Side-chain replacements in a minibinder against a bacterial CoA-binding domain-containing protein

The target, a bacterial CoA-binding domain-containing protein or one domain of it: MDDEQIRQILQQYRYVAIVGLSPKEDRPSFQVAQFLKDHGYHIVPVHPQAQTILGEKVYPRLEDIPFAIDIVDVFRRPEDTPAVAESAVRIGAKVLWLQLGIQNEIARSIAETGGLQVIEDRCMKIEYRRLLG

The starting binder, 63 residues long: MKKEIKEFQAFIKSVRRTFLKAVAAAEKAGDKKLAKKVDDTRKSVNFDLVKILTKLLQAEAAQ

A model of the two together, with the target as the first chain:
Amino acid sequence: MDDEQIRQILQQYRYVAIVGLSPKEDRPSFQVAQFLKDHGYHIVPVHPQAQTILGEKVYPRLEDIPFAIDIVDVFRRPEDTPAVAESAVRIGAKVLWLQLGIQNEIARSIAETGGLQVIEDRCMKIEYRRLLG
Amino acid sequence: MKKEIKEFQAFIKSVRRTFLKAVAAAEKAGDKKLAKKVDDTRKSVNFDLVKILTKLLQAEAAQ
Repeated sequence: MDDEQIRQILQQYRYVAIVGLSPKEDRPSFQVAQFLKDHGYHIVPVHPQAQTILGEKVYPRLEDIPFAIDIVDVFRRPEDTPAVAESAVRIGAKVLWLQLGIQNEIARSIAETGGLQVIEDRCMKIEYRRLLG
Repeated sequence: MKKEIKEFQAFIKSVRRTFLKAVAAAEKAGDKKLAKKVDDTRKSVNFDLVKILTKLLQAEAAQ
């Protein structure tokens, strides 16, 4: 995926579900989520047990979110990402975004075949600063 | 990846594209109820096929 495509994704979409978002402020997932919220994105935390993160309601699963999601932003182990990709297809998301250090051929195949654009091994915060900042 | 799995992936993409063309046709005709019904069916079929693909990919990887 080239820079123009990534720029268009970052400009076109605003609803970002963040899978694996940590409530700990020093973790990359929290810092990226904070950045996105500060830059006009509607972040939707997905975590099995937490109730509120960054002032946003937390949903246990992607399927529990009662509104449309554009980008599924993933901070999970690579081996866990095929299940996340399947859930992203189920909810009709537009983009599967696997963060730095995260890539998986099965997850990519699931998401792309199901109609999603896929970004792997990139940080939404870094790409935003590089392409829009 | 085996040829059969790649053919199934192509089939899934084709089914999705065909449904989306039918949704567009219903919208052009001004039939919002039909457009919604076709699109809901598209989503359900797409996910059912993707679930099968997931299992096929996992089974191949286990070999």

The site is a mostly helical patch of the target. One stretch presents Glu86, Val89, Arg90 and Ile91, followed by Gly92 in a loop. Another presents Ile106, Ser109, Ile110, Thr113 and Gly114, followed by Gly115 in a loop. The binder meets them with its first helix, around positions 9 to 16, and its second, around 46 to 57. Every residue named here with a number above 63 is the target's, and the rest are the binder's. All structures and effects on binding come from computed predictions of the complex, and none has been measured.

1. What comes of asparagine in place of Gln9, leucine in place of Arg16 and arginine in place of Lys51? Gln9 hydrogen-bonds to target Thr113, Arg16 rests on Gly115, and Lys51 grazes Glu86. The modelled interaction gets far weaker, so the starting design remains the incumbent, the best so far. The mutant cannot be placed reliably on the target, which leaves no contacts to explain the loss.

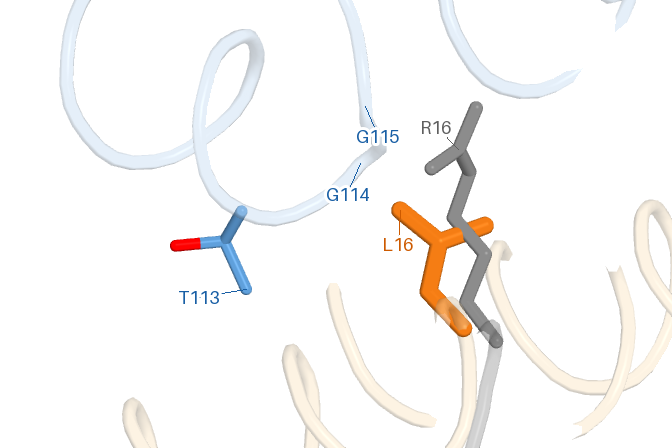
Leucine (orange) in place of Arg16 (gray), with target Thr113, Gly114 and Gly115 (blue). In every panel, a dashed line is a polar contact in that particular model; the text follows the consensus of the predictions, so the two can differ.

2. How does aspartate in place of Ser44 fare, at a second-helix position with no steady target contact? This mutant is more likely to bind, by the model, and becomes the incumbent. Asp44 finds no steady partner either, but Lys43 now lies against target Ile91 and Gly92, and Asn46 against Val89. The benefit seems indirect, perhaps a small shift in how the helix sits.

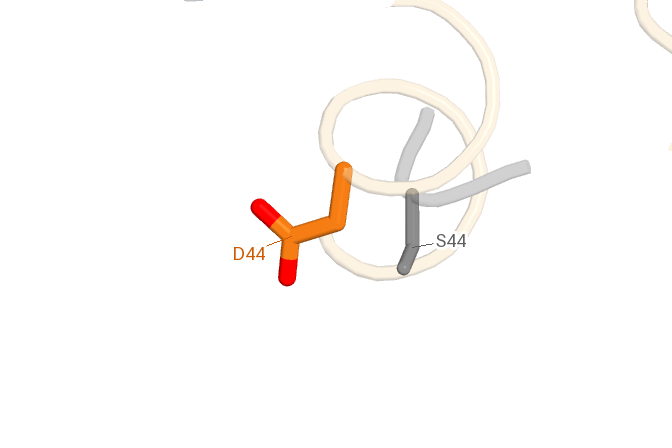
Aspartate in place of Ser44, with no target residue near enough to be drawn.

3. What does alanine do in place of Leu53, which leans on target Thr113? The modelled interaction becomes much weaker. Ala53 has no lasting contact, and the recent gains at Lys43 and Asn46 vanish, although Gln9 bonds to Ser109 and Val50 reaches Thr113. A methyl group is probably too small to fill the leucine's space.

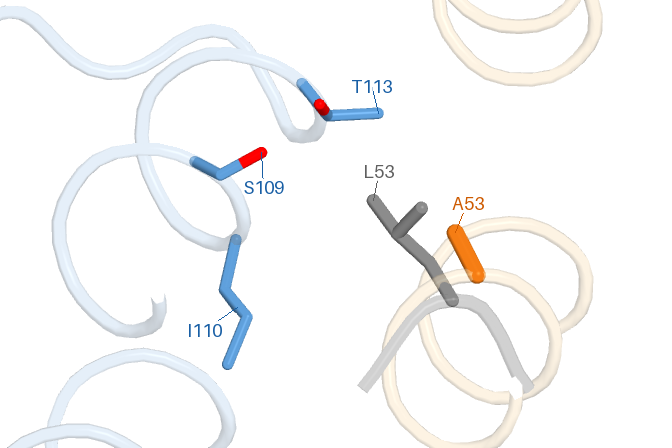
Alanine in place of Leu53, with target Ser109, Ile110 and Thr113.

4. What about tyrosine in place of Lys43, which lies along target Ile91 and Gly92? By the model, this mutant is less likely to bind than the incumbent. Tyr43 keeps only Gly92, while Arg16 loses Gly115, Asn46 loses Val89 and Val50 loses Ile110. A rigid ring may follow this edge of the site less well than a flexible lysine.

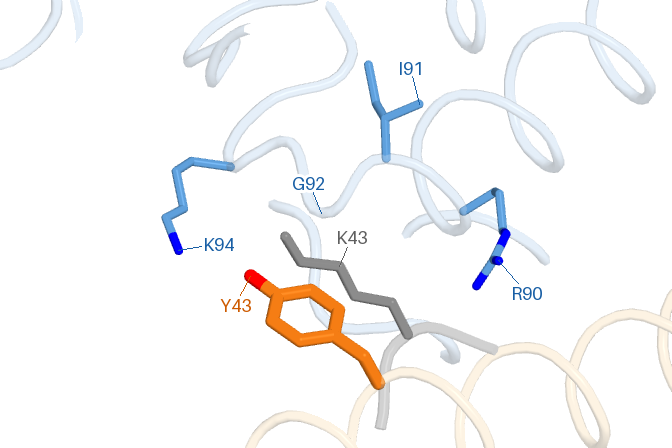
Tyrosine in place of Lys43, with target Arg90, Ile91 and Gly92.

5. What happens with alanine in place of Arg16, which in the incumbent hydrogen-bonds to the backbone of target Thr113 and covers Gly114 and Gly115? The modelled interaction is about as strong as before, and the incumbent stays. Ala16 has no steady contact, and Lys43 slips off Ile91. The arginine's contacts apparently add little on balance.

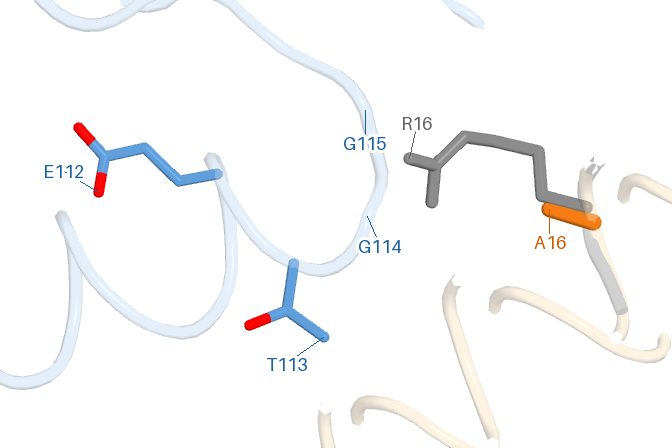
Alanine in place of Arg16, with target Thr113, Gly114 and Gly115.

6. How do methionine in place of Gln9, tyrosine in place of Phe47 and valine in place of Leu53 act together? Gln9 bonds to target Thr113, Leu53 presses on it, and Phe47 lies across Glu86 and Arg90. The modelled interaction gets weaker. Tyr47 adds a hydrogen bond to Arg90, but Met9 touches Thr113 without bonding, Val53 hardly reaches it, and Lys43 and Asn46 lose their packing. A looser hold on Thr113 is one possible cause, though the replacements cannot be separated.

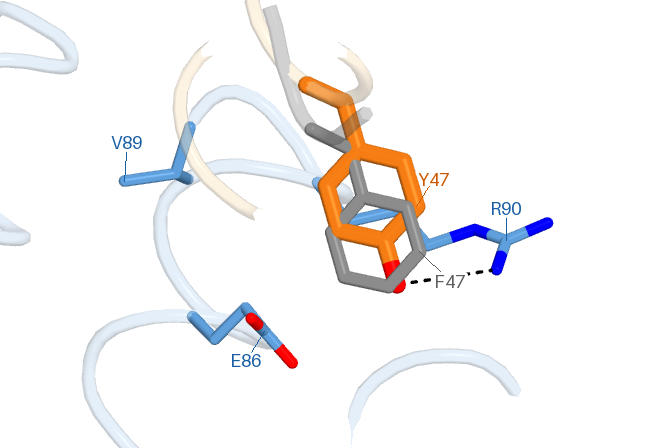
Tyrosine in place of Phe47, with target Glu86, Val89 and Arg90.

7. What follows from tryptophan alone in place of Phe47, over target Glu86 and Arg90? The mutant is far less likely to bind, by the model. Trp47 touches the same residues, yet Lys43 leaves Ile91 and Gly92, and Asn46 leaves Val89. The larger ring may prop this part of the helix away from the target.

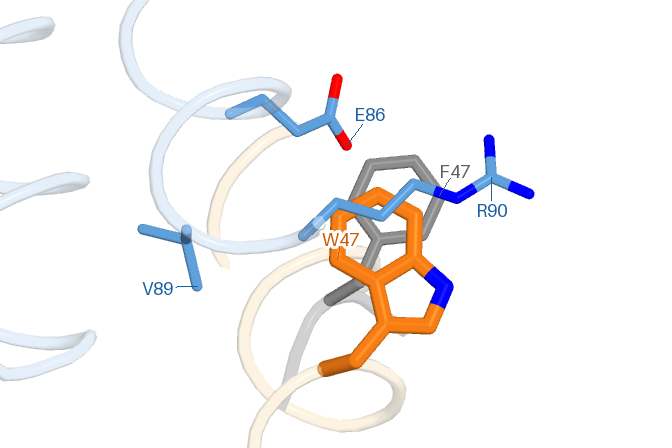
Tryptophan in place of Phe47, with target Glu86, Val89 and Arg90.

8. What of serine in place of Arg16, glutamine in place of Phe47 and tyrosine in place of Leu53? Arg16 spans target Thr113 to Gly115, Phe47 covers Glu86 and Arg90, and Leu53 meets Thr113. The result is a much weaker modelled interaction. Gln47 bonds to the Arg90 backbone and Tyr53 to Ser109, while Ser16 has no steady partner and the packing of Lys43 and Asn46 goes. New hydrogen bonds seemingly fail to offset a poorer overall fit.

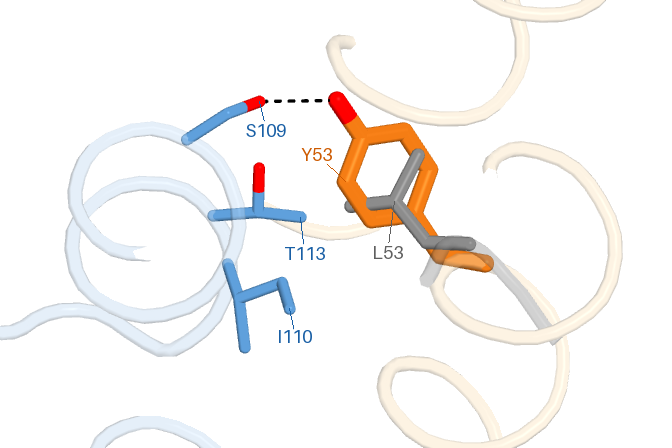
Tyrosine in place of Leu53, with target Ser109, Ile110 and Thr113.

9. How does serine serve in place of Thr54, which hydrogen-bonds to target Glu86 and sits against both it and Ile110? Binding is about equally likely, by the model, and the incumbent keeps its threonine. Ser54 preserves these contacts, though Lys43 and Asn46 lose packing. The hydroxyl that both side chains share probably matters more than threonine's methyl.

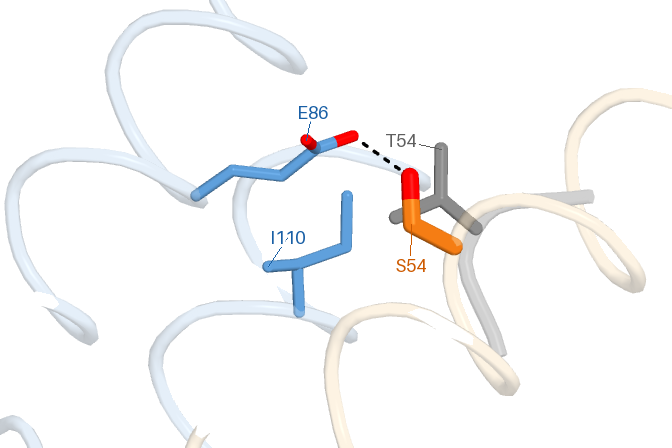
Serine in place of Thr54, with target Glu86 and Ile110.

10. What results from tryptophan in place of both Lys43 and Phe47, with leucine in place of Val50? Lys43 touches target Ile91 and Gly92, Phe47 touches Glu86 and Arg90, and Val50 nestles against Val89 and Ile110. The modelled interaction weakens sharply, and no trustworthy arrangement of the complex emerges. Three larger side chains on one helix face may crowd the site, and Trp47 is already costly alone.

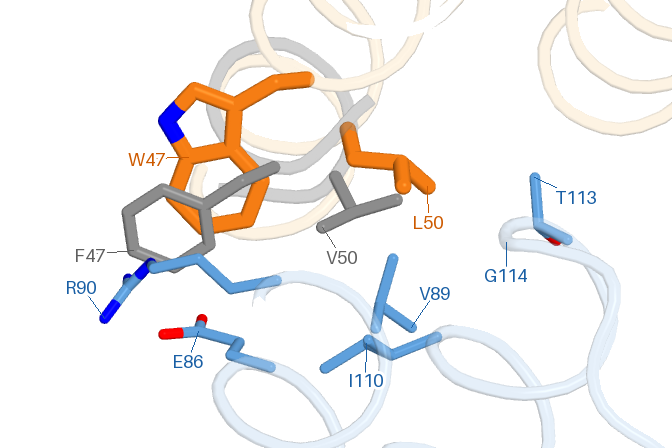
Leucine in place of Val50 and tryptophan in place of Phe47, with target Glu86, Val89, Arg90 and Ile110.

11. What does histidine bring in place of Asn46, which touches target Val89 and hydrogen-bonds to the backbone of Gly114? By the model, binding becomes far less likely. The binder's position is too uncertain for contacts to be read, so a poor fit of the ring beside Gly114 is only a guess.

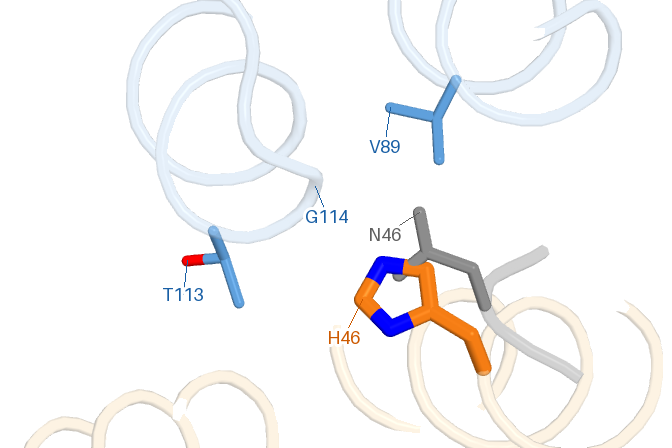
Histidine in place of Asn46, with target Val89, Thr113 and Gly114.

12. What comes of glycine in place of Phe47, whose ring covers target Glu86 and Arg90? The modelled interaction gets stronger, and this mutant, still carrying Asp44, becomes the incumbent. Gly47 only brushes Val89 and Arg90, but Asp48 now forms a salt bridge with Arg90, Gln9 bonds to Ser109, and Arg16 bonds to the Gly114 backbone. Asn46 gives up its hold on Val89 and Gly114, and Val50 leaves Ile110. Glycine usually destabilizes a helix, but here removing the ring may let Arg90 approach the binder's aspartate.

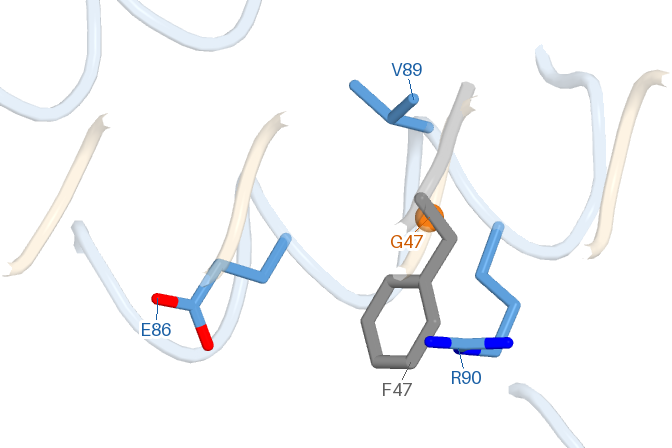
Glycine in place of Phe47, with target Glu86, Val89 and Arg90.

13. How do arginine in place of Gln9, glutamate in place of Lys13 and lysine in place of Asp48 fare? Gln9 bonds to target Ser109 and Thr113, Lys13 rests on Thr113, and Asp48 pairs with Arg90. This mutant is much less likely to bind, by the model. Arg9 and Glu13 keep their predecessors' contacts, whereas Lys48 loses the salt bridge and scarcely meets Arg90. A positive charge facing arginine is the likeliest cause, though it is not tested alone.

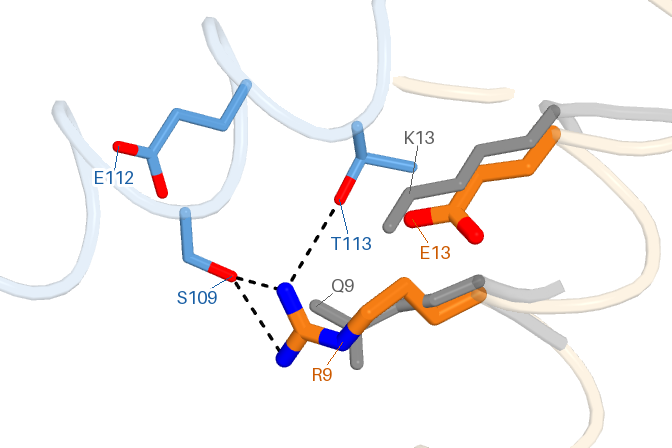
Arginine in place of Gln9 and glutamate in place of Lys13, with target Ser109, Glu112 and Thr113.

14. What about glutamate in place of Asp44, which now just grazes target Arg90? The modelled interaction is essentially unchanged, and Asp44 stays. Glu44 makes a salt bridge with Arg90 and bonds to it through its own backbone. These contacts do not explain the lack of gain, though an exposed ion pair is often worth little.

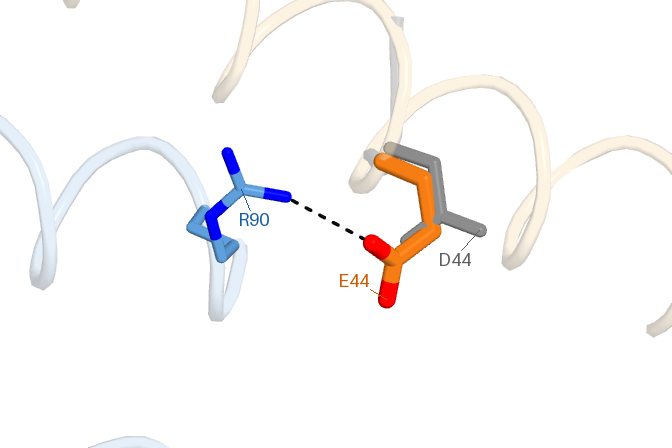
Glutamate in place of Asp44, with target Arg90.

15. What happens with aspartate in place of Lys43, which still lies against target Ile91 and Gly92? The modelled interaction gets weaker. Asp43 only skims the stretch from Val89 to Gly92, although Asn46 regains Val89 and its bond to Gly114. Together with the tyrosine mutant, this suggests that a long, flexible side chain suits the position, and positive charge may also help.

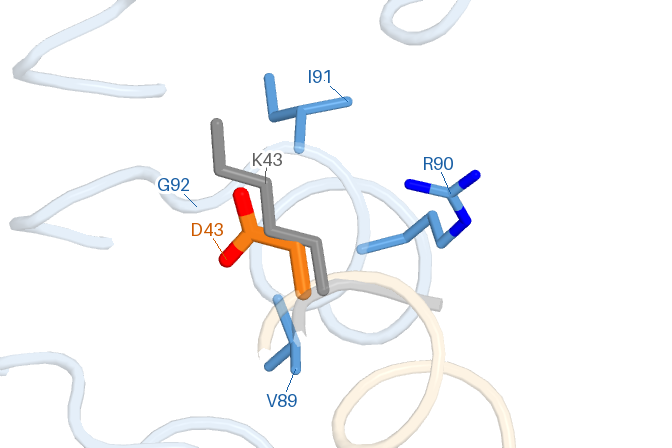
Aspartate in place of Lys43, with target Val89, Arg90, Ile91 and Gly92.

16. What do arginine in place of Lys13, methionine in place of Asn46 and asparagine in place of Lys51 do together? In the incumbent, Lys13 rests on target Thr113, Asn46 grazes Val89, and Lys51 lies against Glu86. The mutant is more likely to bind, by the model, and takes over as incumbent. Met46 settles on Gly114 and Val50 gains Glu86 and Ile110, while Leu53 loses Ile110 and Arg13 and Asn51 make only glancing contact. Snugger packing of the second helix may be the reason, but no single replacement can be credited.

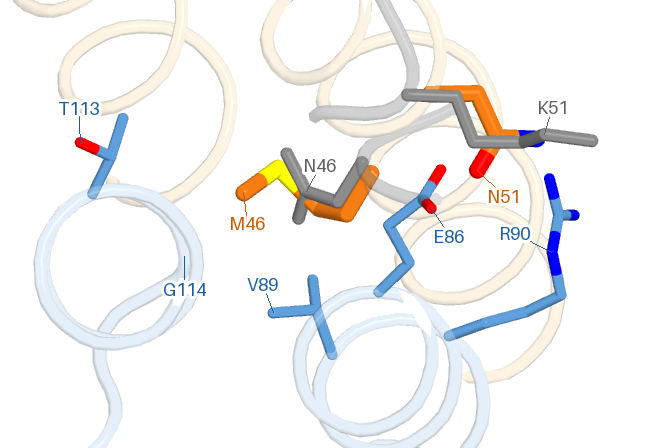
Asparagine in place of Lys51 and methionine in place of Asn46, with target Glu86, Val89, Arg90 and Gly114.

17. How does glutamate fare in place of Gly47, whose backbone now hydrogen-bonds to target Arg90? The modelled interaction gets far weaker. Glu47 forms its own salt bridge with Arg90, but the one from Asp48 disappears, as do the bond from Gln9 to Ser109 and the contact of Lys43 with Gly92. Even with a complementary charge, a side chain here probably obstructs the close approach that glycine allows.

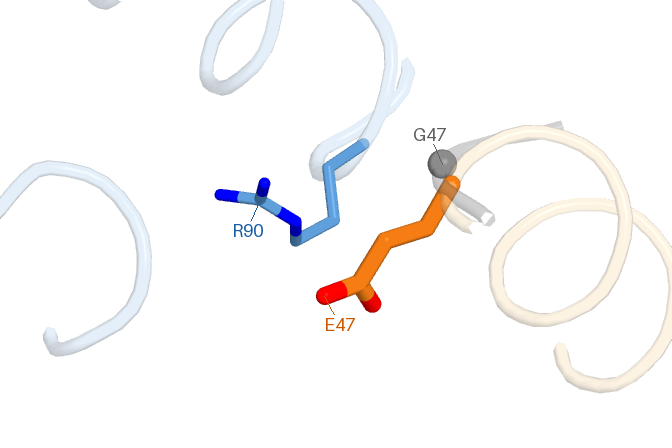
Glutamate in place of Gly47, with target Arg90.

The best design overall is mutant 16, which carries Arg13, Asp44, Met46, Gly47 and Asn51. It is far more likely to bind than the starting design, by the model, and its interface is predicted with confidence.

Its sequence: MKKEIKEFQAFIRSVRRTFLKAVAAAEKAGDKKLAKKVDDTRKDVMGDLVNILTKLLQAEAAQ

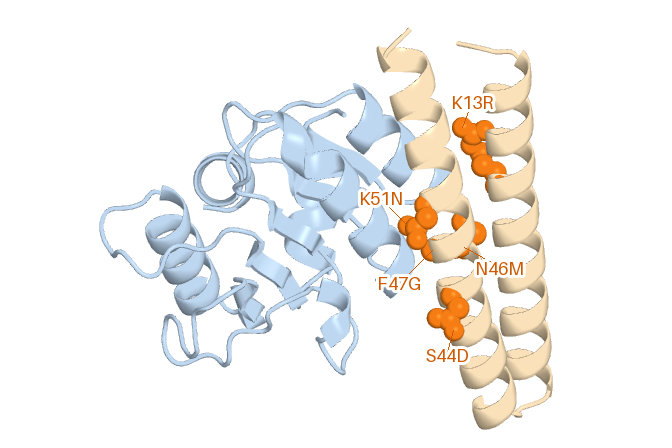
The whole final complex, with the target pale blue, the binder pale orange and the side chains that differ from the start as orange spheres.

What does this target want from a binder? Around target Arg90, the predictions favor open space with negative charge beside it: glycine at binder position 47, aspartate at 48 for the salt bridge, and either aspartate or glutamate at 44. The backbones of 44 and 47 hydrogen-bond to the same arginine, and a flexible lysine at 43 covers Ile91 and Gly92.

Along the rest of the second helix, the favored design uses mostly nonpolar packing: Met46 on target Gly114, Val50 on Glu86, Val89 and Ile110, Leu53 on Thr113, and Leu57 on Ile106. A hydroxyl at 54, from threonine or serine, bonds to Glu86. On the first helix, Gln9 bonds to Ser109 and Thr113 and Ile12 rests on Thr113, while Arg16 appears dispensable in the one mutant that tests it alone. Ile12 and Leu57 are never replaced, so their value is inferred from contacts only.

The predictions argue against a large ring or a glutamate at 47, histidine at 46, alanine at 53, tyrosine or aspartate at 43, and probably a positive charge at 48. They favor a close fit of the whole helix over an extra hydrogen bond or salt bridge that costs neighbouring contacts.